Engineer: The target is an RNA polymerase sigma factor from Bacillaceae. Its largely helical site mixes leucines, isoleucines and tyrosines with lysines and arginines, so a binder faces greasy surface and positive charge side by side.

The target sequence is: MGIHQEDKECLYEARGQLKDEVVEYKQLLTELKIKANDLASCCPKNPDTRQEAIKVAKLISENRCLSTYIKKKKKPPLKELKRFPIEYHKTIKKYKKYIIALSIIYIKEFNHIKRYISL

The starting minibinder, 93 residues long, is: GFSEEEFEEAVEEIEEIFREAEEEGNLDKVIARVRKMPLSSKTTEKFIEDFRLEYEHVEEIRELIGFPSSEAYKELFARLKKLLIAYLEDEYQ

Backbone model:
Amino acid sequence: MGIHQEDKECLYEARGQLKDEVVEYKQLLTELKIKANDLASCCPKNPDTRQEAIKVAKLISENRCLSTYIKKKKKPPLKELKRFPIEYHKTIKKYKKYIIALSIIYIKEFNHIKRYISL
Amino acid sequence: GFSEEEFEEAVEEIEEIFREAEEEGNLDKVIARVRKMPLSSKTTEKFIEDFRLEYEHVEEIRELIGFPSSEAYKELFARLKKLLIAYLEDEYQ
């Protein structure tokens, strides 16, 4: 009984938080000058390349200098991206906009977006 | 009011509804089947409203980032399934 009541309360809380996260994410993309239609068209079609892009976005968020730069300058940290291991350079060069957009999800810790779309 | 057997049968129906939703991605079919569950009309419509709102937000972000739907909804469906079972349990007390 208490578990099911908690499940109901958890779902309602998660729903409200997901909505808030989506609204904020869209606002941040606008600040970065990333158009919604452009972002989806930039998604890597190859699953391995997409997973590599996700991994790079995660690594960016784990680096305080890169994440702070993105939050404050609203720009890709081009100089610091060149310092990534060479194996990521092709993916970064081709999918930079997409990678930066994904990094916002991790930087802002949009945990509900991550859970519901399996990031 | 239901027997334990009737409750267990309803839970199995819920499991099937969401298994099929994951495979087919047919929201209207899920809604139609939920409306046939032994729940009050008020509870049923509340669940459907919550389902649609959550689905719309997840679909919005999935489409925004271009992710394939086959993996995007597992957590949402798991949470909605638990909620529907919880509503069913409340009706059986």
């Amino acid at each position: 009984m208490g578990i099911h009541q908690e499940d109901k309360e958890c779902l309602y809380e998660a729903r409200g938080q997901l909505k808030d996260e989506v609204v904020e994410y869209k606002q941040l993309l606008t600040e970065l000058k990333i158009k919604a239609n452009d972002l989806a068209s930039c998604c890597p079609k190859n699953p391995d390349t997409r997973q590599e892009a996700i991994k790079v976005a995660k690594l960016i968020s784990e680096n305080r200098c890169l994440s702070t730069y993105i939050k404050k300058k609203k720009k890709p940290p081009l100089k610091e991206l060149k310092r990534f291991p060479i194996e990521y350079h092709k993916t970064i060069k081709k999918y930079k906009k997409y990678i930066i957009a994904l990094s916002i999800i991790y930087i802002k810790e949009f945990n509900h977006i991550k859970r519901y779309i399996s990031l | 009011g239901f027997s334990e057997e009737e409750f267990e049968e309803a839970v199995e129906e819920i499991e099937e509804i969401f298994r099929e939703a994951e495979e087919e991605g047919n929201l209207d079919k899920v809604i139609a089947r939920v409306r046939k569950m032994p729940l009050s009309s008020k509870t049923t419509e509340k669940f459907i409203e919550d389902f649609r709102l959550e689905y719309e937000h997840v679909e919005e972000i999935r489409e925004l980032i271009g992710f394939p739907s086959s993996e995007a909804y597992k957590e949402l469906f798991a949470r909605l399934k638990k909620l529907l079972i919880a509503y069913l349990e409340d009706e059986y007390q």

Analyst: Every structure and binding outcome here is a prediction from a modeled interface, not a measurement. The binder meets the target with its third and fourth helices and the loop between them.

Engineer: All swaps are in the binder. Classify the effect on binding of histidine in place of Ile61 and valine in place of Ile65.

Analyst: Predicted binding decreases, so the start remains the running best. In helix 3, Ile61 rests against target Val22, Tyr25, Ile113 and Ile117, and Ile65 also meets Ile117. The variant has no reliable pose. Polar histidine may suit that greasy patch poorly, but either swap could be responsible.

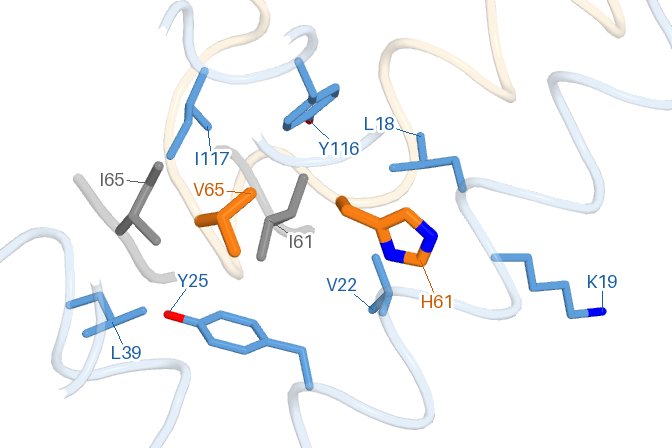
Histidine in place of Ile61 and valine in place of Ile65 near target Val22, Tyr25 and Ile117, with old side chains gray, new ones orange and target residues blue. Only one of the repeated predictions is pictured each time, with dashes for its possible hydrogen bonds; a bond that most other predictions lack is treated as absent in the text.

Engineer: How would glutamate in place of Asp50, with glutamine in place of both Glu60 and Glu71, change engagement?

Analyst: Modeled engagement is about unchanged, and the swaps are dropped. Helix 3 loses the salt bridges from Asp50 to target Arg15 and from Glu60 to target Lys26, while position 71 has little contact to lose. The contacts don't explain why this costs so little.

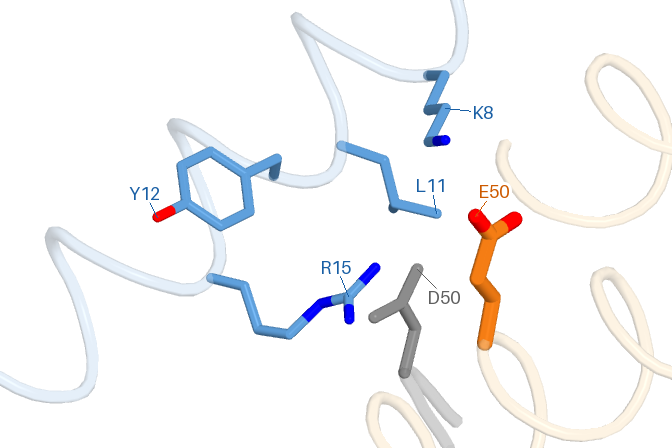
Glutamate in place of Asp50, near target Leu11, Tyr12 and Arg15.

Engineer: Are glutamine in place of Glu60, glutamate in place of Leu76 and phenylalanine in place of Ala86 tolerated?

Analyst: No, predicted affinity falls, and no dependable pose emerges. In helix 4, Leu76 lies against target Tyr116, and Ala86 against target His4 and Lys8. Charge at the former or bulk at the latter may disrupt the fit.

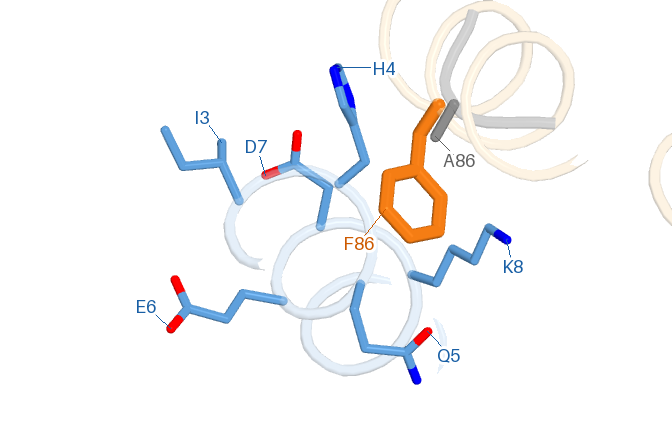
Phenylalanine in place of Ala86, overlaid on the earlier pose near target His4 and Lys8.

Engineer: Is glutamine in place of Glu54, with isoleucine in place of Arg79, harmful or helpful?

Analyst: Helpful, by prediction, and both enter the running best. Gln54 keeps the hydrogen bond to the backbone of target Arg15. In helix 4, Arg79 sits near the like charge of target Arg115, whereas Ile79 packs against that residue and retains target Leu11 and Tyr116. Relief of repulsion plausibly contributes.

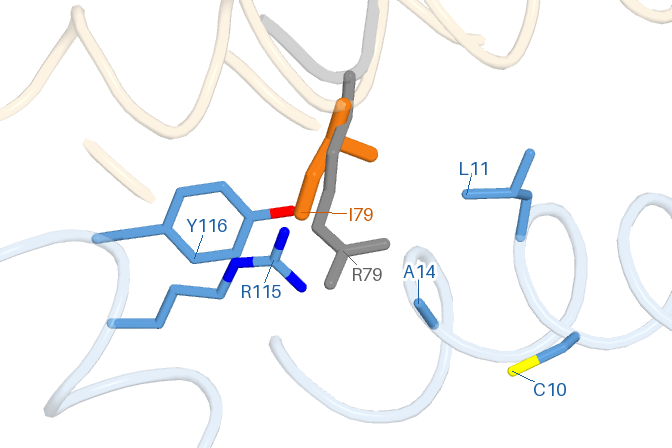
Isoleucine in place of Arg79, near target Leu11, Arg115 and Tyr116.

Engineer: Should leucine in place of His57 be considered a downgrade from the running best?

Analyst: No, a predicted upgrade, and it is kept. This helix 3 position goes from touching target Leu18 and Lys19 to Lys19 alone, while binder Asp50 gains a hydrogen bond to target Tyr12. Leucine may suit the lysine's hydrocarbon stem and let the helix settle differently.

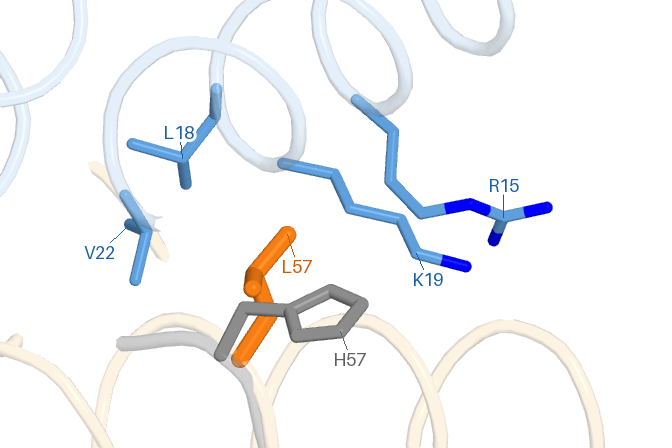
Leucine in place of His57, near target Leu18 and Lys19.

Engineer: Say what histidine in place of Ala72 does to the interaction.

Analyst: Nothing notable; the modeled interaction holds, and alanine stays. Either side chain at this helix 4 position only grazes target Tyr116 and Ile117, so the ring seems to add little.

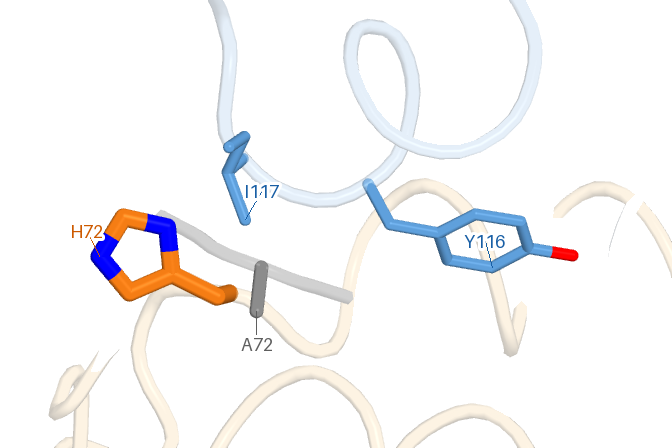
Histidine in place of Ala72, near target Tyr116 and Ile117.

Engineer: Is binding increased, decreased or unchanged by lysine in place of Arg35 and arginine in place of Ile85?

Analyst: Increased in the prediction, and both carry forward. Neither position 35 in helix 2 nor position 85 in helix 4 touches the target consistently, before or after, so the contacts leave this gain unexplained.

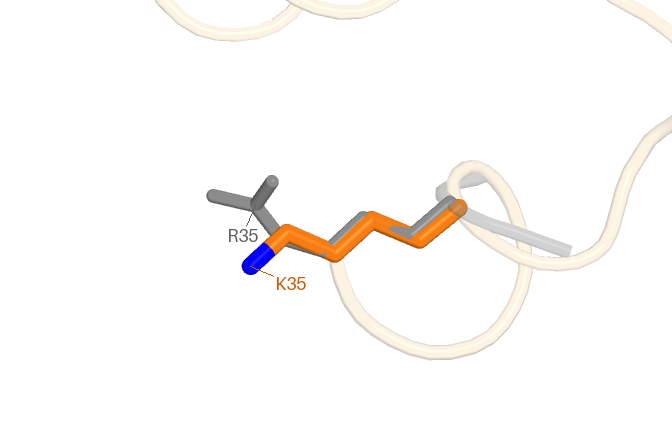
Lysine in place of Arg35, with the old binder overlaid on the new pose and no target residue close enough to draw.

Engineer: How does engagement respond to valine in place of Lys46, aspartate in place of Ile79 and methionine in place of Lys82?

Analyst: It is predicted to stay about level, so the running best stands. Asp79 forms a salt bridge with target Arg115 and a hydrogen bond to target Tyr116, perhaps compensating for isoleucine's packing. Met82 has less contact with target Leu11 than lysine does, and Val46 just brushes target Tyr12.

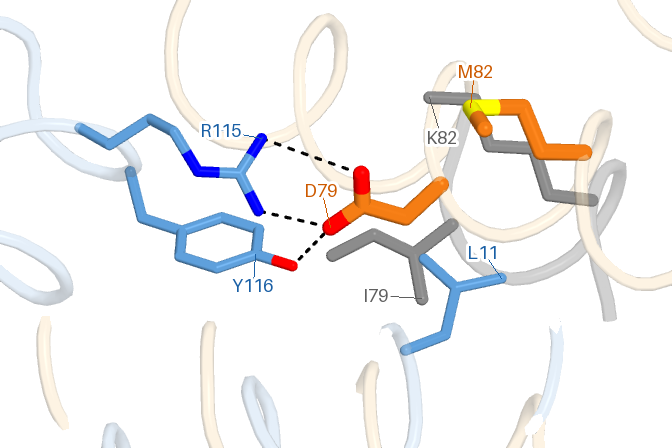
Aspartate in place of Ile79 and methionine in place of Lys82, near target Leu11, Arg115 and Tyr116.

Engineer: Can the binder take leucine in place of Ile65 and glutamine in place of Ala86 without losing affinity?

Analyst: No, computed affinity drops. Position 65 shifts from target Ile117 to Tyr25 and Ile105, and elsewhere helix 3 loses packing against target Arg15 and Val22. Gln86 adds contact with target His4. Leucine's different branching may displace helix 3, though this step cannot separate the swaps.

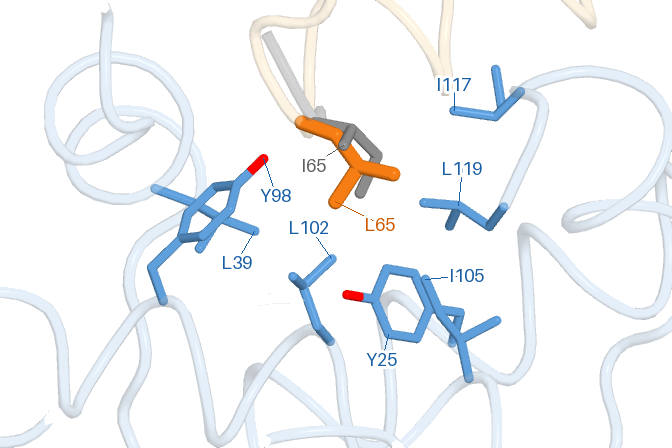
Leucine in place of Ile65, near target Tyr25, Ile105 and Ile117.

Engineer: Do glutamine in place of Asp50, serine in place of Gln54 and leucine in place of Phe67 help or harm?

Analyst: They apparently harm predicted binding. Gln50 trades the salt bridge with target Arg15 for a hydrogen bond, and Ser54 no longer reaches target Tyr116. In the loop, Leu67 keeps target Ile117 but loses Arg50 and Leu119. Any of these losses could matter.

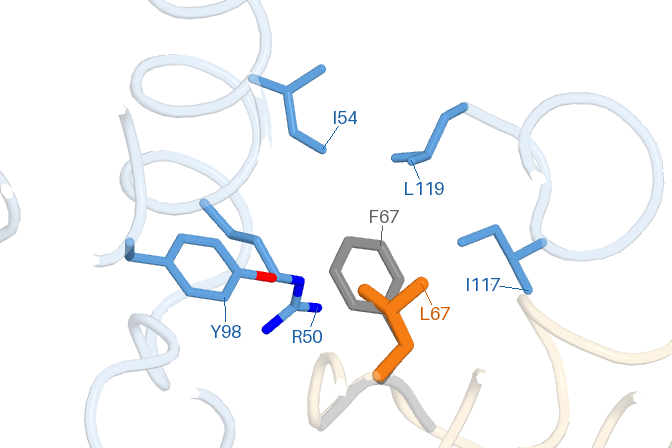
Leucine in place of Phe67, near target Arg50, Ile117 and Leu119.

Engineer: Is it a downgrade to put tyrosine in place of Ile31, lysine in place of Glu71 and isoleucine in place of Lys82?

Analyst: No, a large predicted upgrade, and all three join the running best. In helix 4, Lys71 lies against target Arg115, Ile82 covers target Asp7 as well as Leu11, and Ala72 settles onto target Tyr116. Tyr31, in helix 2, makes no lasting contact. Better seating of helix 4 may outweigh the pairing of like charges.

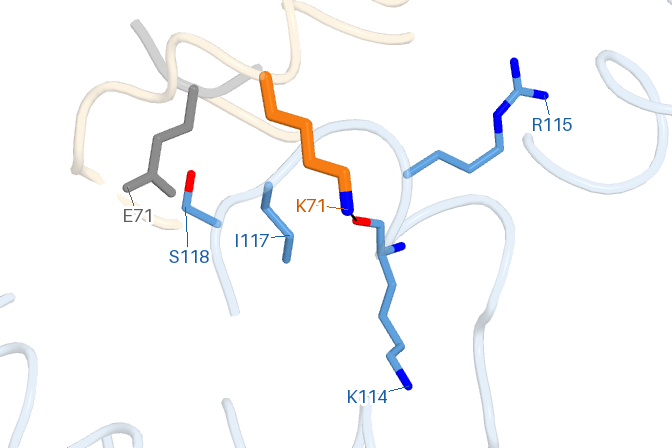
Lysine in place of Glu71, near target Arg115 and Ser118, with the old binder overlaid on the new pose.

Engineer: What do leucine in place of Met37 and histidine in place of Ala72 do to the interaction?

Analyst: They loosen it greatly in the model. Loop position 37 has no stable target contact either way. His72 only skims target Tyr116, and binder Lys71 and Ile82 lose target Arg115 and Asp7, respectively. Histidine is neutral in the earlier step, so perhaps the reseated helix now lacks room, or Leu37 acts indirectly.

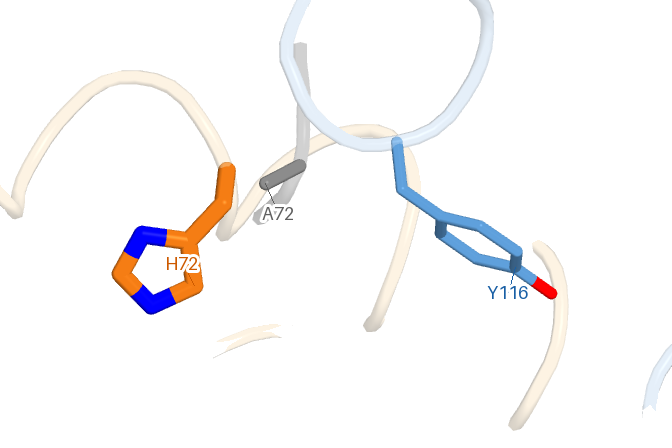
Histidine in place of Ala72, beside target Tyr116.

Engineer: Classify the effect of phenylalanine in place of Gln54 and tyrosine in place of Phe67.

Analyst: Expected binding is sharply decreased. Phe54 rests on target Leu11 and Arg15 but cannot make glutamine's hydrogen bonds to target Arg15 and Tyr116. Tyr67 retains target Cys43, Arg50 and Tyr98. That points toward position 54, without excluding a cost from tyrosine's hydroxyl.

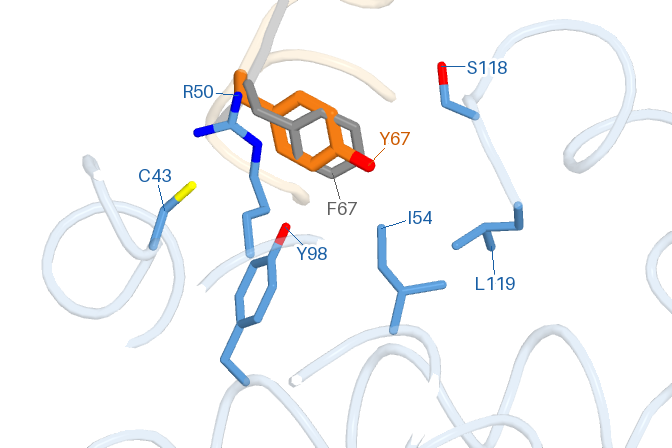
Tyrosine in place of Phe67, near target Cys43, Arg50 and Tyr98.

Engineer: How would lysine in place of Phe67 and arginine in place of Leu76 change engagement?

Analyst: They greatly weaken predicted engagement, leaving no trustworthy pose. Lysine would replace the loop's aromatic packing with positive charge beside target Arg50, a likely penalty. Leu76 hardly meets target Tyr116, but arginine there could also contribute.

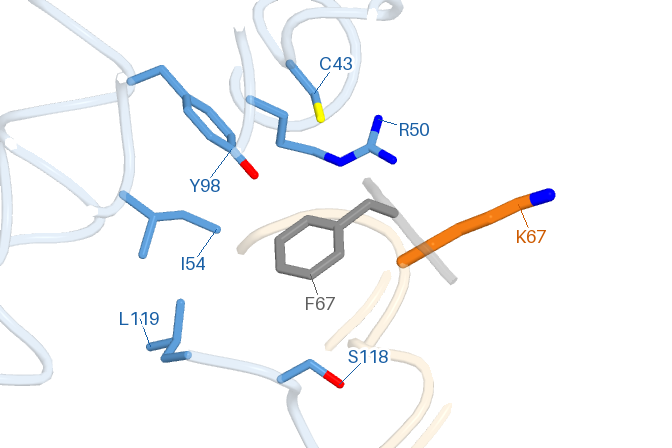
Lysine in place of Phe67, overlaid on the earlier pose near target Cys43, Arg50 and Tyr98.

Engineer: Are glutamate in place of Ala72 and tyrosine in place of Leu83 tolerated?

Analyst: No, much predicted affinity is lost. Glu72 gives up close packing with target Tyr116, Tyr83 exchanges target Lys8 for Tyr12, and binder Ile61 loses target Leu18 and Val22. Larger side chains on helix 4 may disturb both helices.

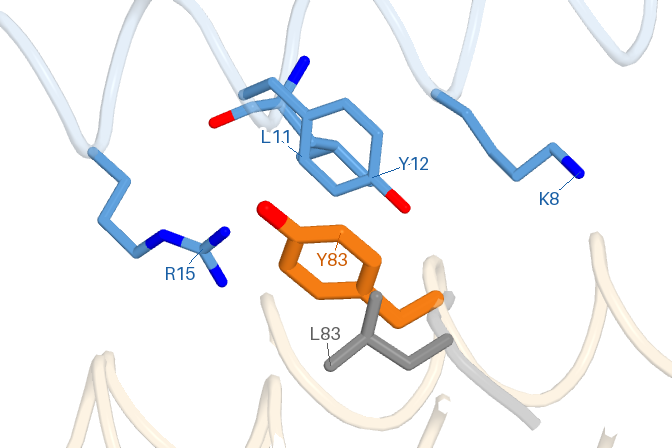
Tyrosine in place of Leu83, near target Lys8, Leu11 and Tyr12.

Engineer: Is glutamate in place of Lys71, with leucine in place of Ile82, harmful or helpful?

Analyst: Very harmful, according to the prediction. Glu71 leaves target Arg115 and hydrogen-bonds to target Ser118. Leu82 loses target Asp7 and only brushes Leu11. Isoleucine's shape may fit better, though its share of the effect is unknown.

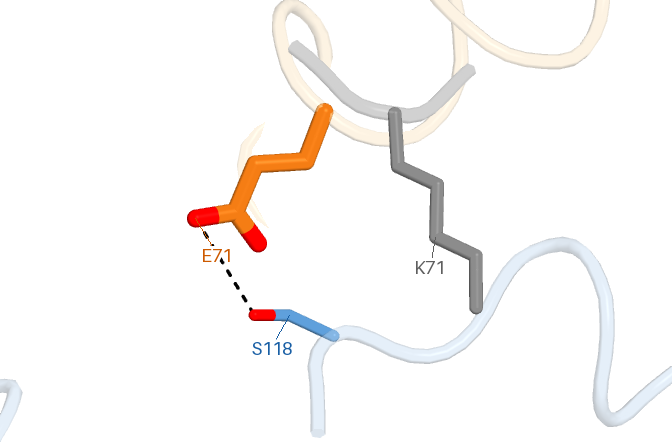
Glutamate in place of Lys71, near target Ser118, with the old binder overlaid on the new pose.

Engineer: Would arginine in place of Phe67 and asparagine in place of Ile79 count as a downgrade?

Analyst: Yes, a large computed downgrade. Arg67 loses the ring's packing and sits close to target Arg50, which probably repels it. Asn79 keeps target Leu11 but loses Tyr116, and binder Asp50 parts from target Tyr12.

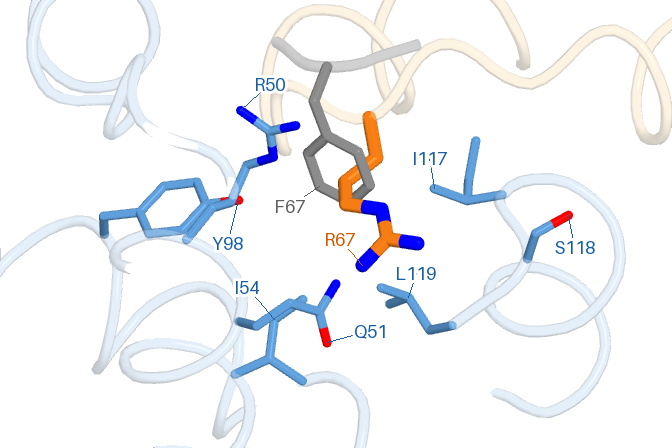
Arginine in place of Phe67, near target Arg50 and Tyr98.

Engineer: Say what arginine in place of Glu63 and valine in place of Glu89 do to the interaction.

Analyst: They loosen the modeled interaction greatly. Position 63 in helix 3 only grazes target Ala40 either way. In helix 4, Glu89 hydrogen-bonds to the backbone of target His4 and Gln5, near a helix start, where a carboxylate is generally welcome. Valine's side chain cannot make those bonds, which probably matters.

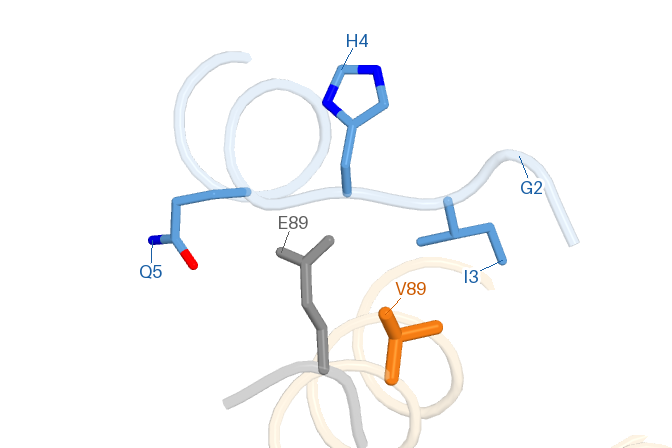
Valine in place of Glu89, near target Gly2, Ile3, His4 and Gln5.

Engineer: Classify the effect of valine in place of Ile61 and serine in place of Ile79.

Analyst: Predicted binding increases, and both are kept. Val61 retains target Leu18 and trades Val22 and Ile113 for Tyr116, while binder Glu60 and Leu64 pick up target Val22. Ser79 keeps target Leu11 but loses Tyr116. Smaller side chains may permit repacking, though neither swap earns the credit alone.

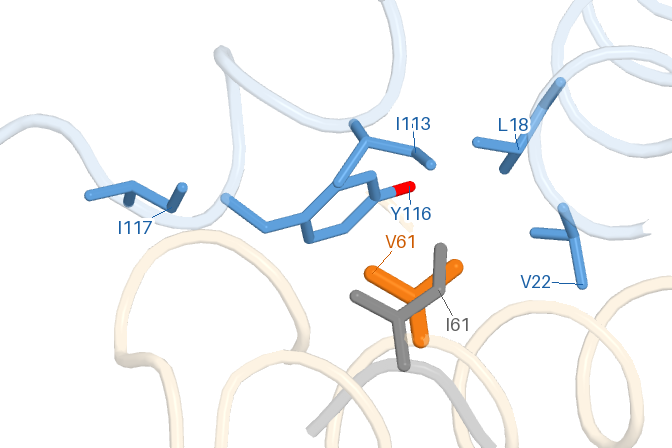
Valine in place of Ile61, near target Leu18, Val22, Ile113 and Tyr116.

Engineer: Which design is best overall?

Analyst: The one from that step, with a confident modeled interface and far better predicted binding than the start. It carries Tyr31, Lys35, Gln54, Leu57, Val61, Lys71, Ser79, Ile82 and Arg85.

Its sequence is: GFSEEEFEEAVEEIEEIFREAEEEGNLDKVYARVKKMPLSSKTTEKFIEDFRLQYELVEEVRELIGFPSSKAYKELFASLKILLRAYLEDEYQ

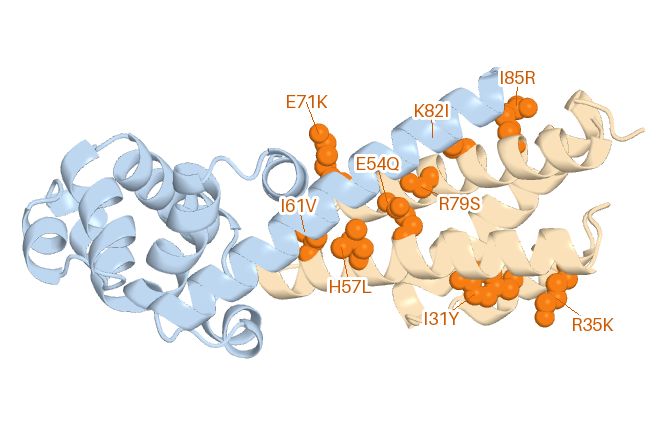
The whole final complex, with the target pale blue, the binder pale orange and side chains that differ from the start as orange spheres.

Engineer: What does this target want from a binder?

Analyst: On binder helix 3, the predictions favor an aliphatic stripe of Leu57, Val58, Val61, Leu64 and Ile65 against target Leu18, Val22, Tyr25, Tyr116 and Ile117. Beside it, they favor polar partners for target Arg15, supplied by Asp50 and Gln54. In the loop, they favor Phe67 against target Cys43 and Arg50.

On helix 4, they favor small Ala72 against target Tyr116, aliphatic Ile82 and Leu83 over target Leu11, and Glu89 hydrogen-bonding near the target's amino terminus. Lys71 fares well alongside Ile82. Position 79 is permissive, accommodating isoleucine, aspartate or serine.

They argue against positive charge at binder positions 67 and 79, nonpolar replacements at 54 and 89, and assuming that leucine can stand in for isoleucine. Most of these preferences are inferred from combined swaps; only leucine at 57 shows a predicted gain on its own.